Substitutions in a nanobody designed against a Nudix hydrolase domain protein

The target is a Nudix hydrolase domain-containing protein from Actinomycetes, and the sequence used may be one domain of it. The site consists mostly of loops, together with a short stretch of strand.

Target sequence: MEPLAAEVWVIDPACTHVLLVRHRWRGWVPPGGKVEPGETPRAAASRELVEETGVWAELLPVPAAVSVRSYRADWSPTLGLSYAAIVDRDVPLDGQSGQPPRWFDLGEEWESVFPEDRGRIRAHVRRLAAGRSGAAC

Starting binder, a nanobody (VHH) of 119 residues: QGQLVESGGGLVQPGGSLRLSCADAGSSFAINELAWYRQAPGKERELVARIDPEDDTYYADFVKGRFTISRDNAKSTLYLQMNSLKPEDTAMYYCARFGTENFRLRVYWGQGTRVTVSA

The predicted pose of the binder on its target:
């Protein structure tokens, strides 16, 4: 389906913070972007993560969420896949000009055209915490 | 850990060359991504060059072909050959090893080696 987007919810090991990038029109959003022709959503998510934050992280095996959003000028829906990654907060960041990456506490609100993101991320964090994995909170 | 040890820094004139070394006593040298970072006074640490286990490399834009990252797995040593040095290259240089355990990405740093480029 065109359009298709992929993004990464980068969470610290304590599961208290998420890494976001500043978009000049969308506000603070997870690193991500369009899935390009011939690219899987997982590959797109990994590529966008590196391009926007300088972080080379392995994504968790199972996608965290799926969404349908209408933010294009013609109101066309965009299917989005959200992946997750666990990254220590002292890993160096290298953002693109005009989109500096920043860690946000999940207990605070941030400016975004997607205000529901905080709730979606927090719900996923609770699922990770309930699981048996030693990597996640 | 203190298992990453950089050497080879020093004072050099503009246009000069240095070769930095990073000895890694850890058992996972060959299978990890490795990198050189630098930090000038008052600035944030920034990537200089990166090399993966398959020897694919990435260089920051400011390098512009002047530096070459390489490694010798038999000696467990990472190198940065620095040519055509400029005063802007003055910084503390760090090697880094990126490891993933149970899907958790961590970074391990050396103590750094100082490079000073002054007229």
């Amino acid at each position: 389906m065109e359009p298709l987007a992929a993004e990464v919810w980068v969470i610290d090991p304590a599961c208290t913070h998420v890494l976001l990038v500043r978009h000049r029109w969308r506000g603070w959003v997870p690193p991500g972007g369009k899935v390009e022709p011939g690219e899987t959503p997982r590959a797109a998510a990994s590529r966008e993560l590196v391009e926007e934050t300088g972080v080379w992280a392995e994504l968790l095996p199972v996608p965290a969420a799926v969404s349908v959003r209408s933010y294009r000028a013609d109101w066309s829906p965009t299917l989005g896949l959200s992946y997750a990654a666990i990254v220590d907060r002292d890993v160096p960041l290298d953002g693109q000009s005009g989109q500096p990456p920043r860690w946000f506490d999940l207990g605070e609100e941030w400016e975004s055209v997607f205000p529901e993101d905080r709730g979606r991320i927090r719900a996923h964090v609770r699922r990770l915490a309930a699981g048996r994995s030693g990597a996640a909170c | 850990q203190g298992q990453l040890v950089e050497s080879g820094g020093g004072l050099v004139q503009p246009g000069g060359s240095l070769r930095l070394s990073c000895a890694d006593a850890g058992s996972s040298f060959a299978i990890n991504e490795l990198a050189w970072y630098r930090q000038a006074p008052g600035k944030e640490r920034e990537l200089v060059a990166r090399i993966d286990p398959e020897d694919d490399t990435y260089y920051a834009d400011f390098v512009k072909g002047r530096f070459t990252i390489s490694r010798d797995n038999a000696k467990s040593t990472l190198y940065l050959q620095m040519n055509s040095l400029k005063p802007e290259d003055t910084a503390m240089y760090y090697c880094a090893r990126f490891g993933t355990e149970n899907f958790r990405l961590r970074v391990y740093w050396g103590q750094g080696t100082r490079v000073t480029v002054s007229a």

Numbering is sequential along each chain and follows no antibody scheme. Binding has not been measured, and all structures and effects described here are computed predictions.

In the starting design, the binder's third complementarity-determining region (CDR3) supplies most of the interface. It lies along the target's strand at Ile86 and Val87 and reaches the loop segments from Ala57 to Pro61 and from Asp88 to Pro92. The binder's CDR2 meets target Trp56, while its framework residues Tyr37 and Trp109 rest against target Pro92. Each design below adds one substitution to the incumbent, the best design so far, and is compared with it.

Design 1. The predicted interaction made by the L105D variant loses strength against the incumbent. Binder Leu105, in CDR3, sits among target Ala57, Val87 and Val91, and its backbone hydrogen-bonds to the backbone of target Ile86 and Asp88. With aspartate, the binder cannot be placed reliably. A likely cause is the cost of taking a charged group out of water and into nonpolar surroundings. Leu105 stays.

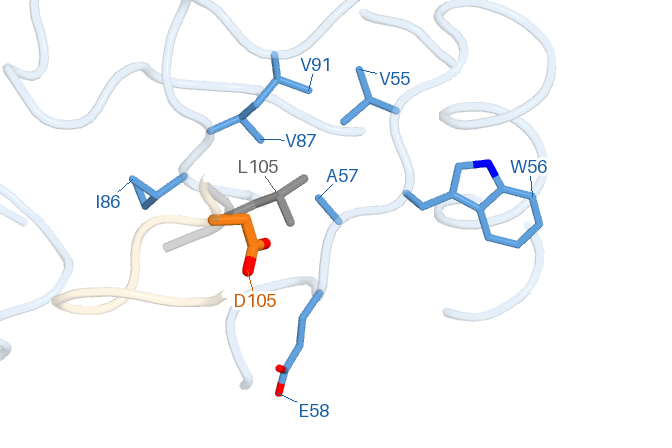
L105D laid onto the earlier design's pose, with the old side chain in gray, the new one in orange and target residues, including Ala57, Val87 and Val91, in blue. Dashes in these pictures mark polar contacts in a single prediction; the text follows the consensus of the predictions, so the two can differ.

Design 2. Variant R50L is predicted to be affinity-lowering. Binder Arg50, in CDR2, lies against target Trp56, whereas the leucine variant has no well-defined position on the target. Arginine's flat, positively charged tip pairs well with an aromatic ring, and the shorter, neutral leucine may be unable to replace it. Arg50 is kept.

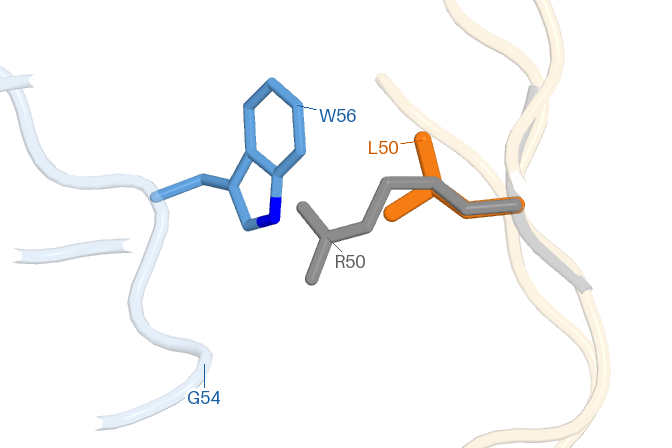
R50L superimposed on the earlier design's pose, near target Gly54 and Trp56.

Design 3. In a word, the prediction for F103L is worse. Binder Phe103, in CDR3, rests on target Glu58, Leu60 and Pro61, and no dependable complex emerges with leucine in its place. Leucine is also hydrophobic but is smaller and lacks a flat face, which suggests that shape matters on this patch. The substitution is dropped.

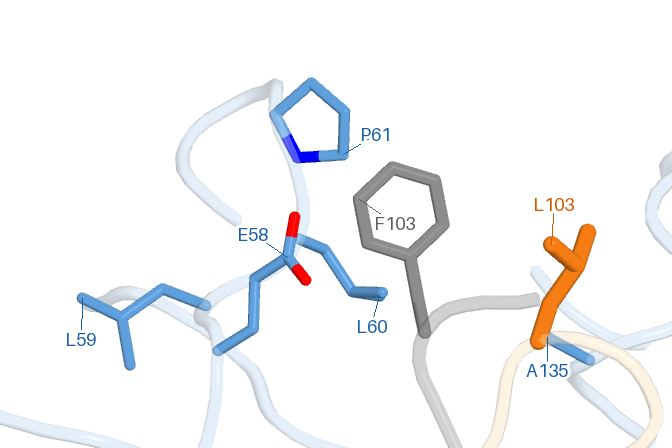
F103L laid onto the earlier design's pose, beside target Glu58, Leu60 and Pro61.

Design 4. With F103H present, the binder's hold on the target is expected to loosen. Histidine keeps a flat ring where phenylalanine meets target Glu58, Leu60 and Pro61, yet the variant's placement is uncertain. Its smaller, more polar ring is probably a poorer partner for the nonpolar leucine and proline. Phe103 remains.

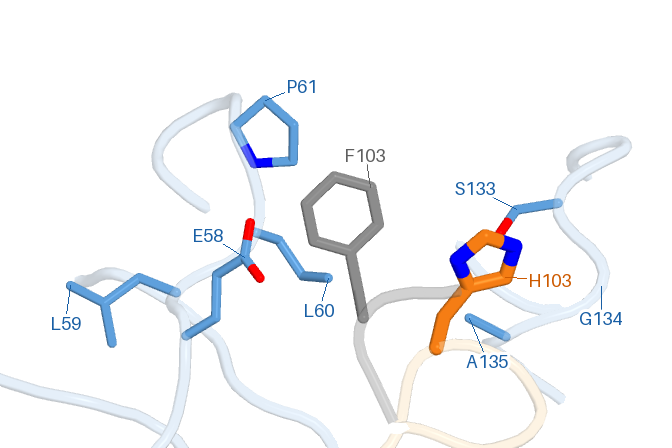
F103H overlaid on the earlier design's pose, with target Glu58 to Pro61 and Ser133 to Ala135.

Design 5. With L105M included, the binder is predicted to underperform the incumbent. Methionine preserves the nonpolar character that leucine presents to target Ala57, Val87 and Val91, but the modelled complex is too uncertain to assign new contacts. A longer, more flexible chain may fit this space less snugly and cost more to immobilize. Leu105 is retained.

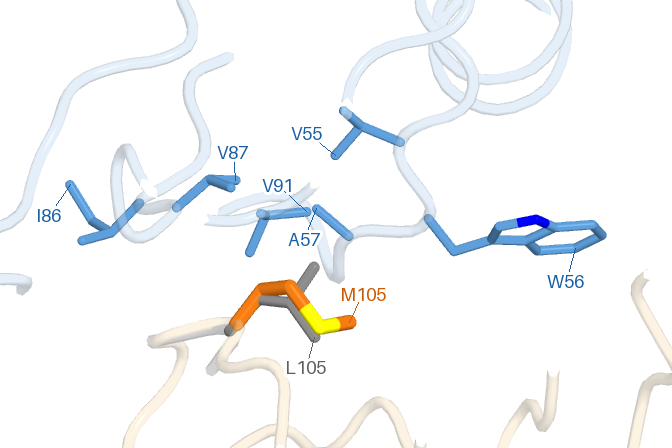
L105M among target residues including Ala57, Ile86, Val87 and Val91.

Design 6. The modelled interaction made by the F98L variant is weaker than the incumbent's. Binder Phe98, near the start of CDR3, joins binder Tyr37, Val107 and Trp109 around target Pro92. The leucine variant yields no trustworthy arrangement. Aromatic faces pack favorably against proline rings, so losing one plausibly explains the decline. The starting design remains the incumbent.

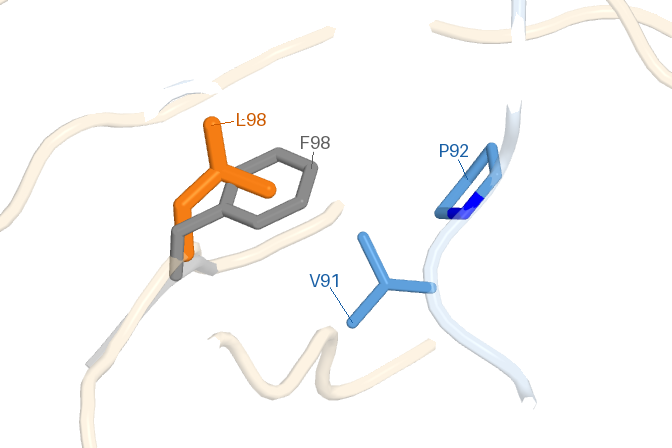
F98L laid onto the earlier design's pose, next to target Val91 and Pro92.

Design 7. In silico, the D52T variant's affinity improves greatly over the incumbent's. Neither aspartate nor threonine at this CDR2 position makes a persistent target contact, although elsewhere binder Asn102 gains a hydrogen bond to the backbone of target Gly134. Local contacts do not explain so large an effect. One possibility is that removing a negative charge eases the approach to a site with several acidic residues. D52T is carried forward in the new incumbent.

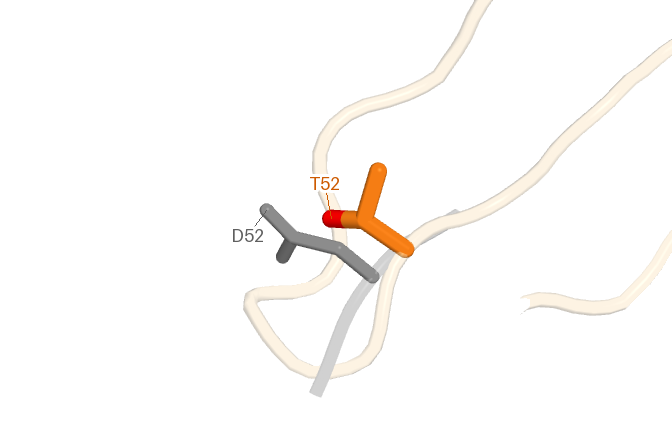
D52T, with no target residue close enough to be drawn.

Design 8. Variant L105V is computed to be affinity-lowering. Binder Val105 keeps the backbone hydrogen bonds to target Ile86 and Asp88 and still touches Ala57 and Val87, but it no longer reaches Val91. The hydrogen bond from binder Asn102 to target Gly134 also disappears. Valine is one carbon smaller than leucine and appears to underfill the space. The D52T design stays the incumbent.

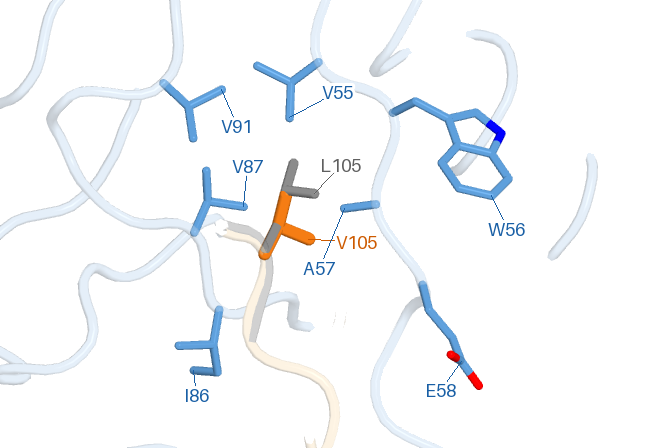
L105V with target residues including Ala57, Ile86, Val87 and Val91.

Design 9. Summed up briefly, the prediction for R104P is far worse. In the incumbent's CDR3, Arg104 lies against target Pro13 and Ile86 and forms a salt bridge with Asp88. The proline variant has no credible placement. Proline removes both the long side chain and the charge, and its ring may distort the backbone next to the hydrogen bonds of binder Leu105. These effects cannot be separated here, and Arg104 is kept.

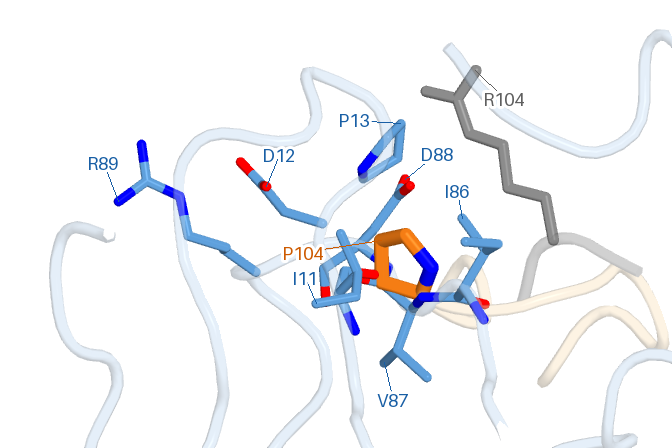
R104P superimposed on the earlier design's pose, near target Pro13, Ile86 and Asp88.

Design 10. When Y58D is present, the binder's predicted hold on the target loosens. Binder position 58, in CDR2, has no lasting target contact as either tyrosine or aspartate, so direct contacts do not account for the result. Longer-range repulsion between the added negative charge and the target's acidic residues is a possible cause. The substitution is not adopted.

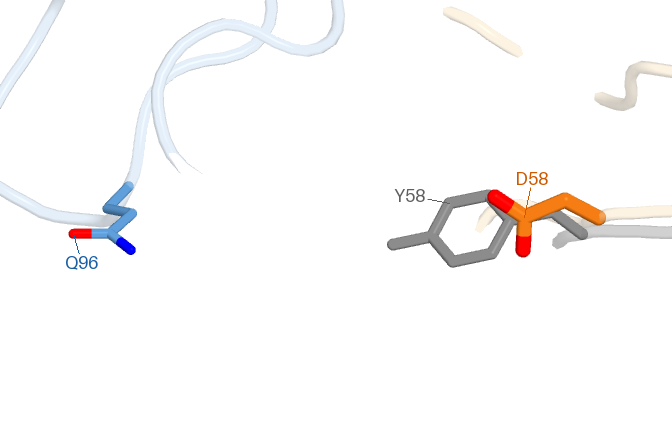
Y58D with target Gln96.

Design 11. As long as F103K is included, the binder is expected to fall far short of the incumbent. The ring that covers target Glu58, Leu60 and Pro61 gives way to a flexible, charged chain, and the binder's position becomes unreliable. Lysine could in principle pair with Glu58, but that prospect seems not to make up for the loss of a broad nonpolar surface. Phe103 stays.

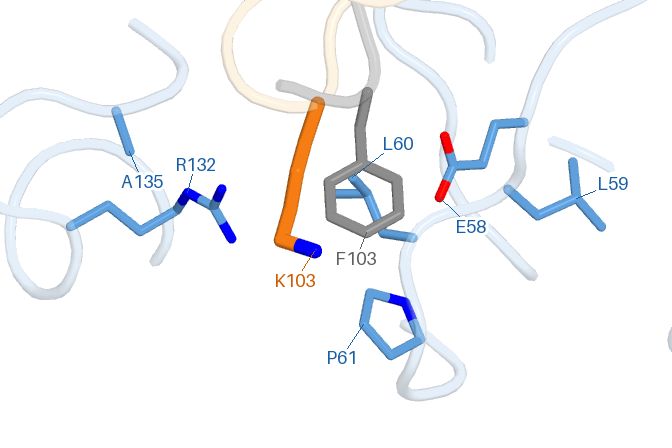
F103K near target Glu58, Leu60, Pro61, Arg132 and Ala135.

Design 12. In silico, the F103T variant's affinity declines sharply relative to the incumbent's. No well-supported complex is obtained, and the small, partly polar threonine probably cannot span target Glu58, Leu60 and Pro61 as phenylalanine does. Taken with leucine, histidine and lysine, it points to a need for a large, flat, nonpolar side chain. The incumbent is unchanged.

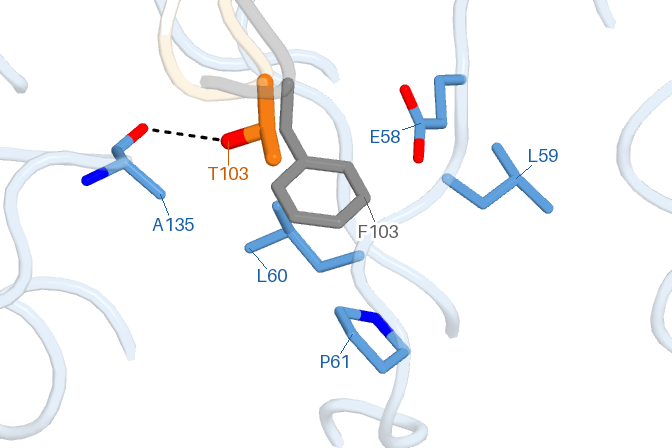
F103T beside target Glu58 to Pro61 and Ala135.

Design 13. The predicted interaction made by the R50W variant loses a great deal of strength against the incumbent. Tryptophan might seem able to take over arginine's contact with target Trp56, but the variant settles into no convincing arrangement. Since leucine also ranks lower here, the position appears to depend on arginine's charge or flexible reach, which neither hydrophobic replacement offers. Arg50 is retained.

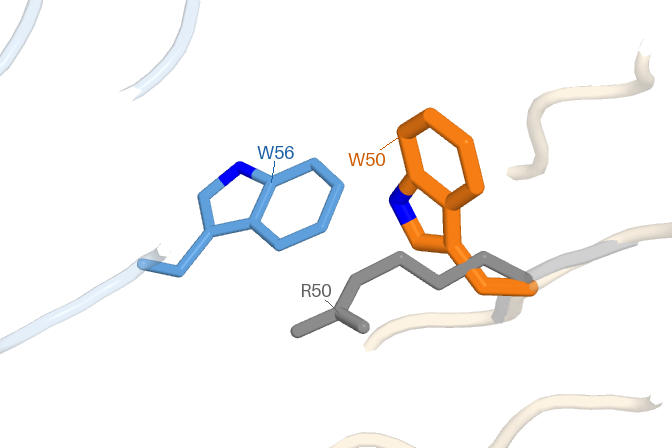
R50W overlaid on the earlier design's pose, beside target Trp56.

Design 14. Variant L105I is predicted to be strongly affinity-lowering. Isoleucine has the same atoms as the leucine that fits among target Ala57, Val87 and Val91, yet the variant's contacts cannot be assigned with confidence. Branching closer to the backbone may put bulk where the site cannot use it. Along with the aspartate, methionine and valine results, this suggests that leucine's particular shape matters as well as its nonpolar character. Leu105 remains.

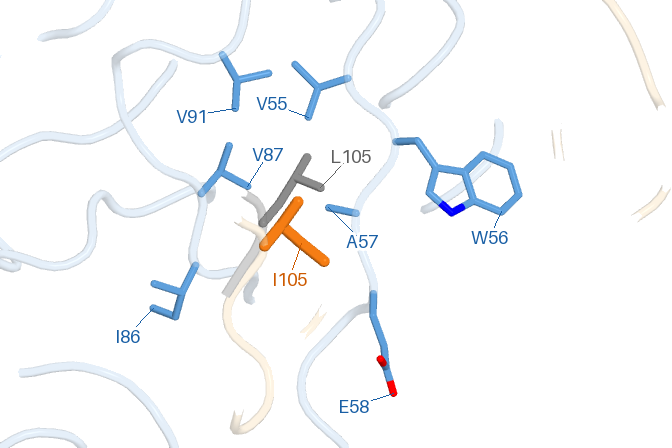
L105I among target residues including Ala57, Ile86, Val87 and Val91.

Design 15. In a word, the computed result for E33V is better. Binder Glu33, in CDR1, only grazes target Trp56, whereas Val33 packs against it. Binder Thr52 now contacts the same tryptophan. A compact nonpolar side chain probably suits the indole ring better than a carboxylate does, and removing another negative charge may help. E33V joins D52T in the new incumbent.

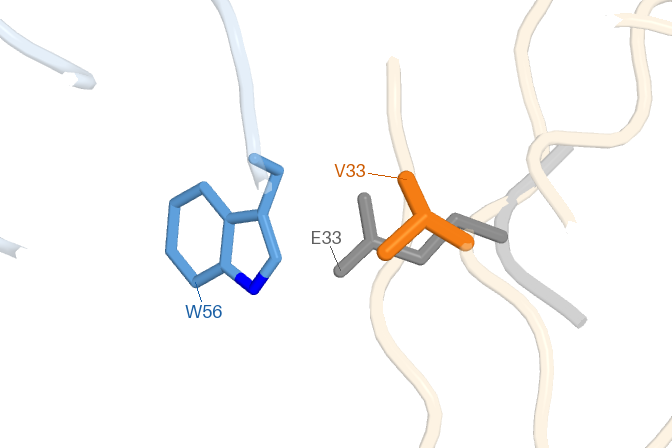
E33V next to target Trp56.

Design 16. With Y58K present, the binder's hold on the target is expected to tighten. Binder Tyr58 has no stable partner on the target, but Lys58 forms a salt bridge with target Asp94. Because aspartate at this position has the opposite predicted effect, charge complementarity is a reasonable explanation for both results. The incumbent now carries E33V, D52T and Y58K.

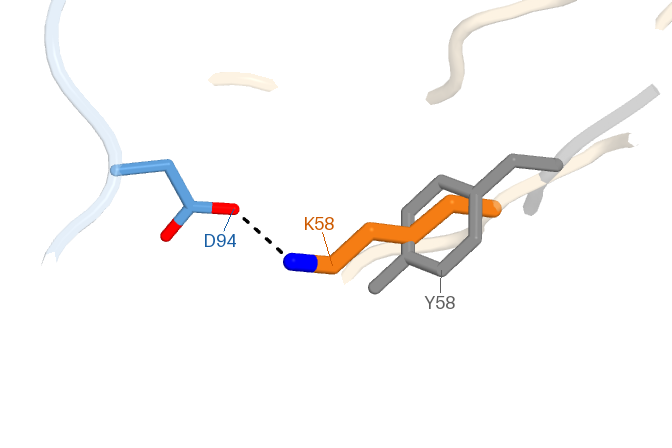
Y58K with target Asp94.

Design 17. With G99S included, the binder is predicted to track the incumbent closely. Neither glycine nor serine at this CDR3 position engages the target consistently. The loop seems to tolerate a small side chain here without gaining from it, and Gly99 is kept.

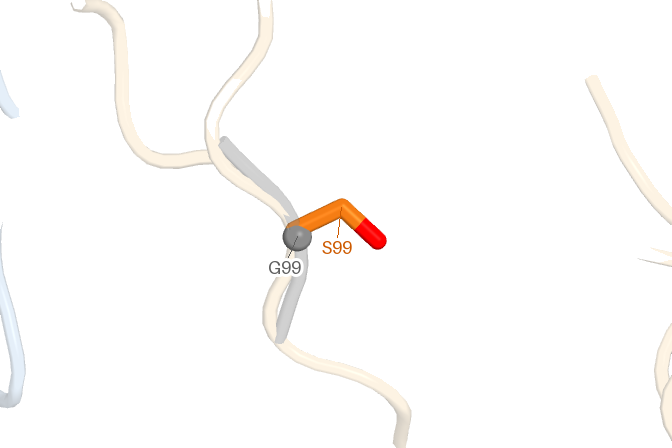
G99S, with no target residue near enough to be shown.

Design 18. In silico, the F98Y variant's affinity declines relative to the incumbent's. Binder Phe98 by now touches both Val91 and Pro92 of the target, and tyrosine keeps those contacts. Elsewhere, binder Phe103 loses a contact with target Ala135. The added hydroxyl may shift CDR3 or be poorly accommodated, although the local contacts reveal no cause. Phe98 stays.

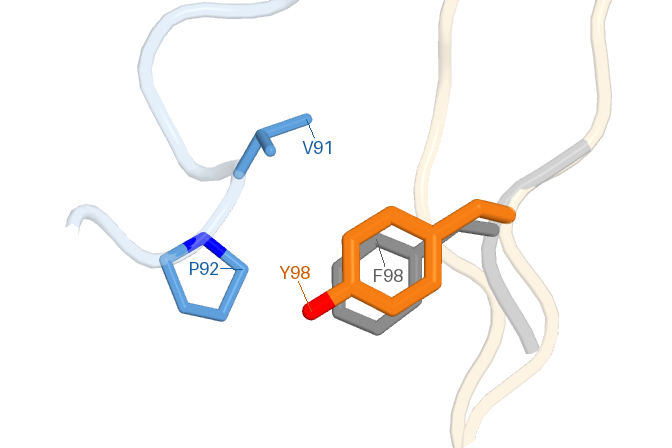
F98Y beside target Val91 and Pro92.

The best design overall is design 16, which carries E33V, D52T and Y58K. Its predicted binding is far better than that of the starting design, and its interface is modelled with confidence.

Final sequence: QGQLVESGGGLVQPGGSLRLSCADAGSSFAINVLAWYRQAPGKERELVARITPEDDTKYADFVKGRFTISRDNAKSTLYLQMNSLKPEDTAMYYCARFGTENFRLRVYWGQGTRVTVSA

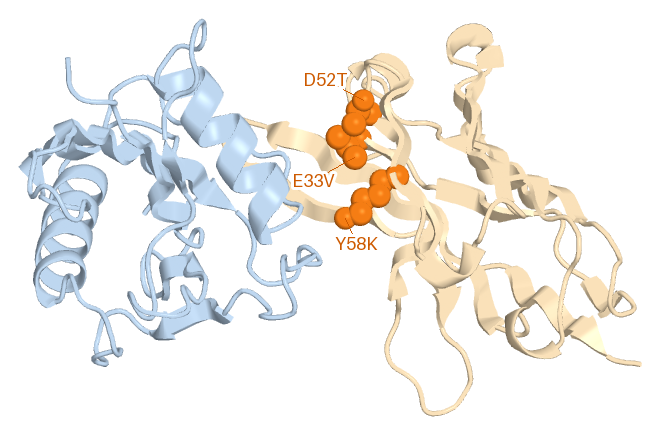
The whole final complex, with the target in pale blue, the binder in pale orange and the side chains changed by E33V, D52T and Y58K as orange spheres.

Against this target, the predictions favor a binder whose CDR3 pairs backbone to backbone with target Ile86 and Asp88 and fits the surrounding surface closely. They favor leucine at binder position 105, against target Ala57, Val87 and Val91, and phenylalanine at 103, across target Glu58, Leu60, Pro61 and Ala135. Phenylalanine is also preferred at 98, where it surrounds target Pro92 together with binder Tyr37, Val107 and Trp109, three positions that are not varied here. Binder Arg104 and the likewise untested Arg106 form salt bridges with target Asp88.

Outside CDR3, the predictions favor binder Arg50 with the small, uncharged Val33 and Thr52 around target Trp56, and lysine at 58 opposite target Asp94. They disfavor acidic side chains at binder positions 33, 52, 58 and 105, proline at 104, and hydrophobic replacements for Arg50. They also disfavor every replacement tried for Phe98, Phe103 and Leu105, including the chemically conservative ones, which suggests that these positions need a close match in shape as well as a nonpolar side chain.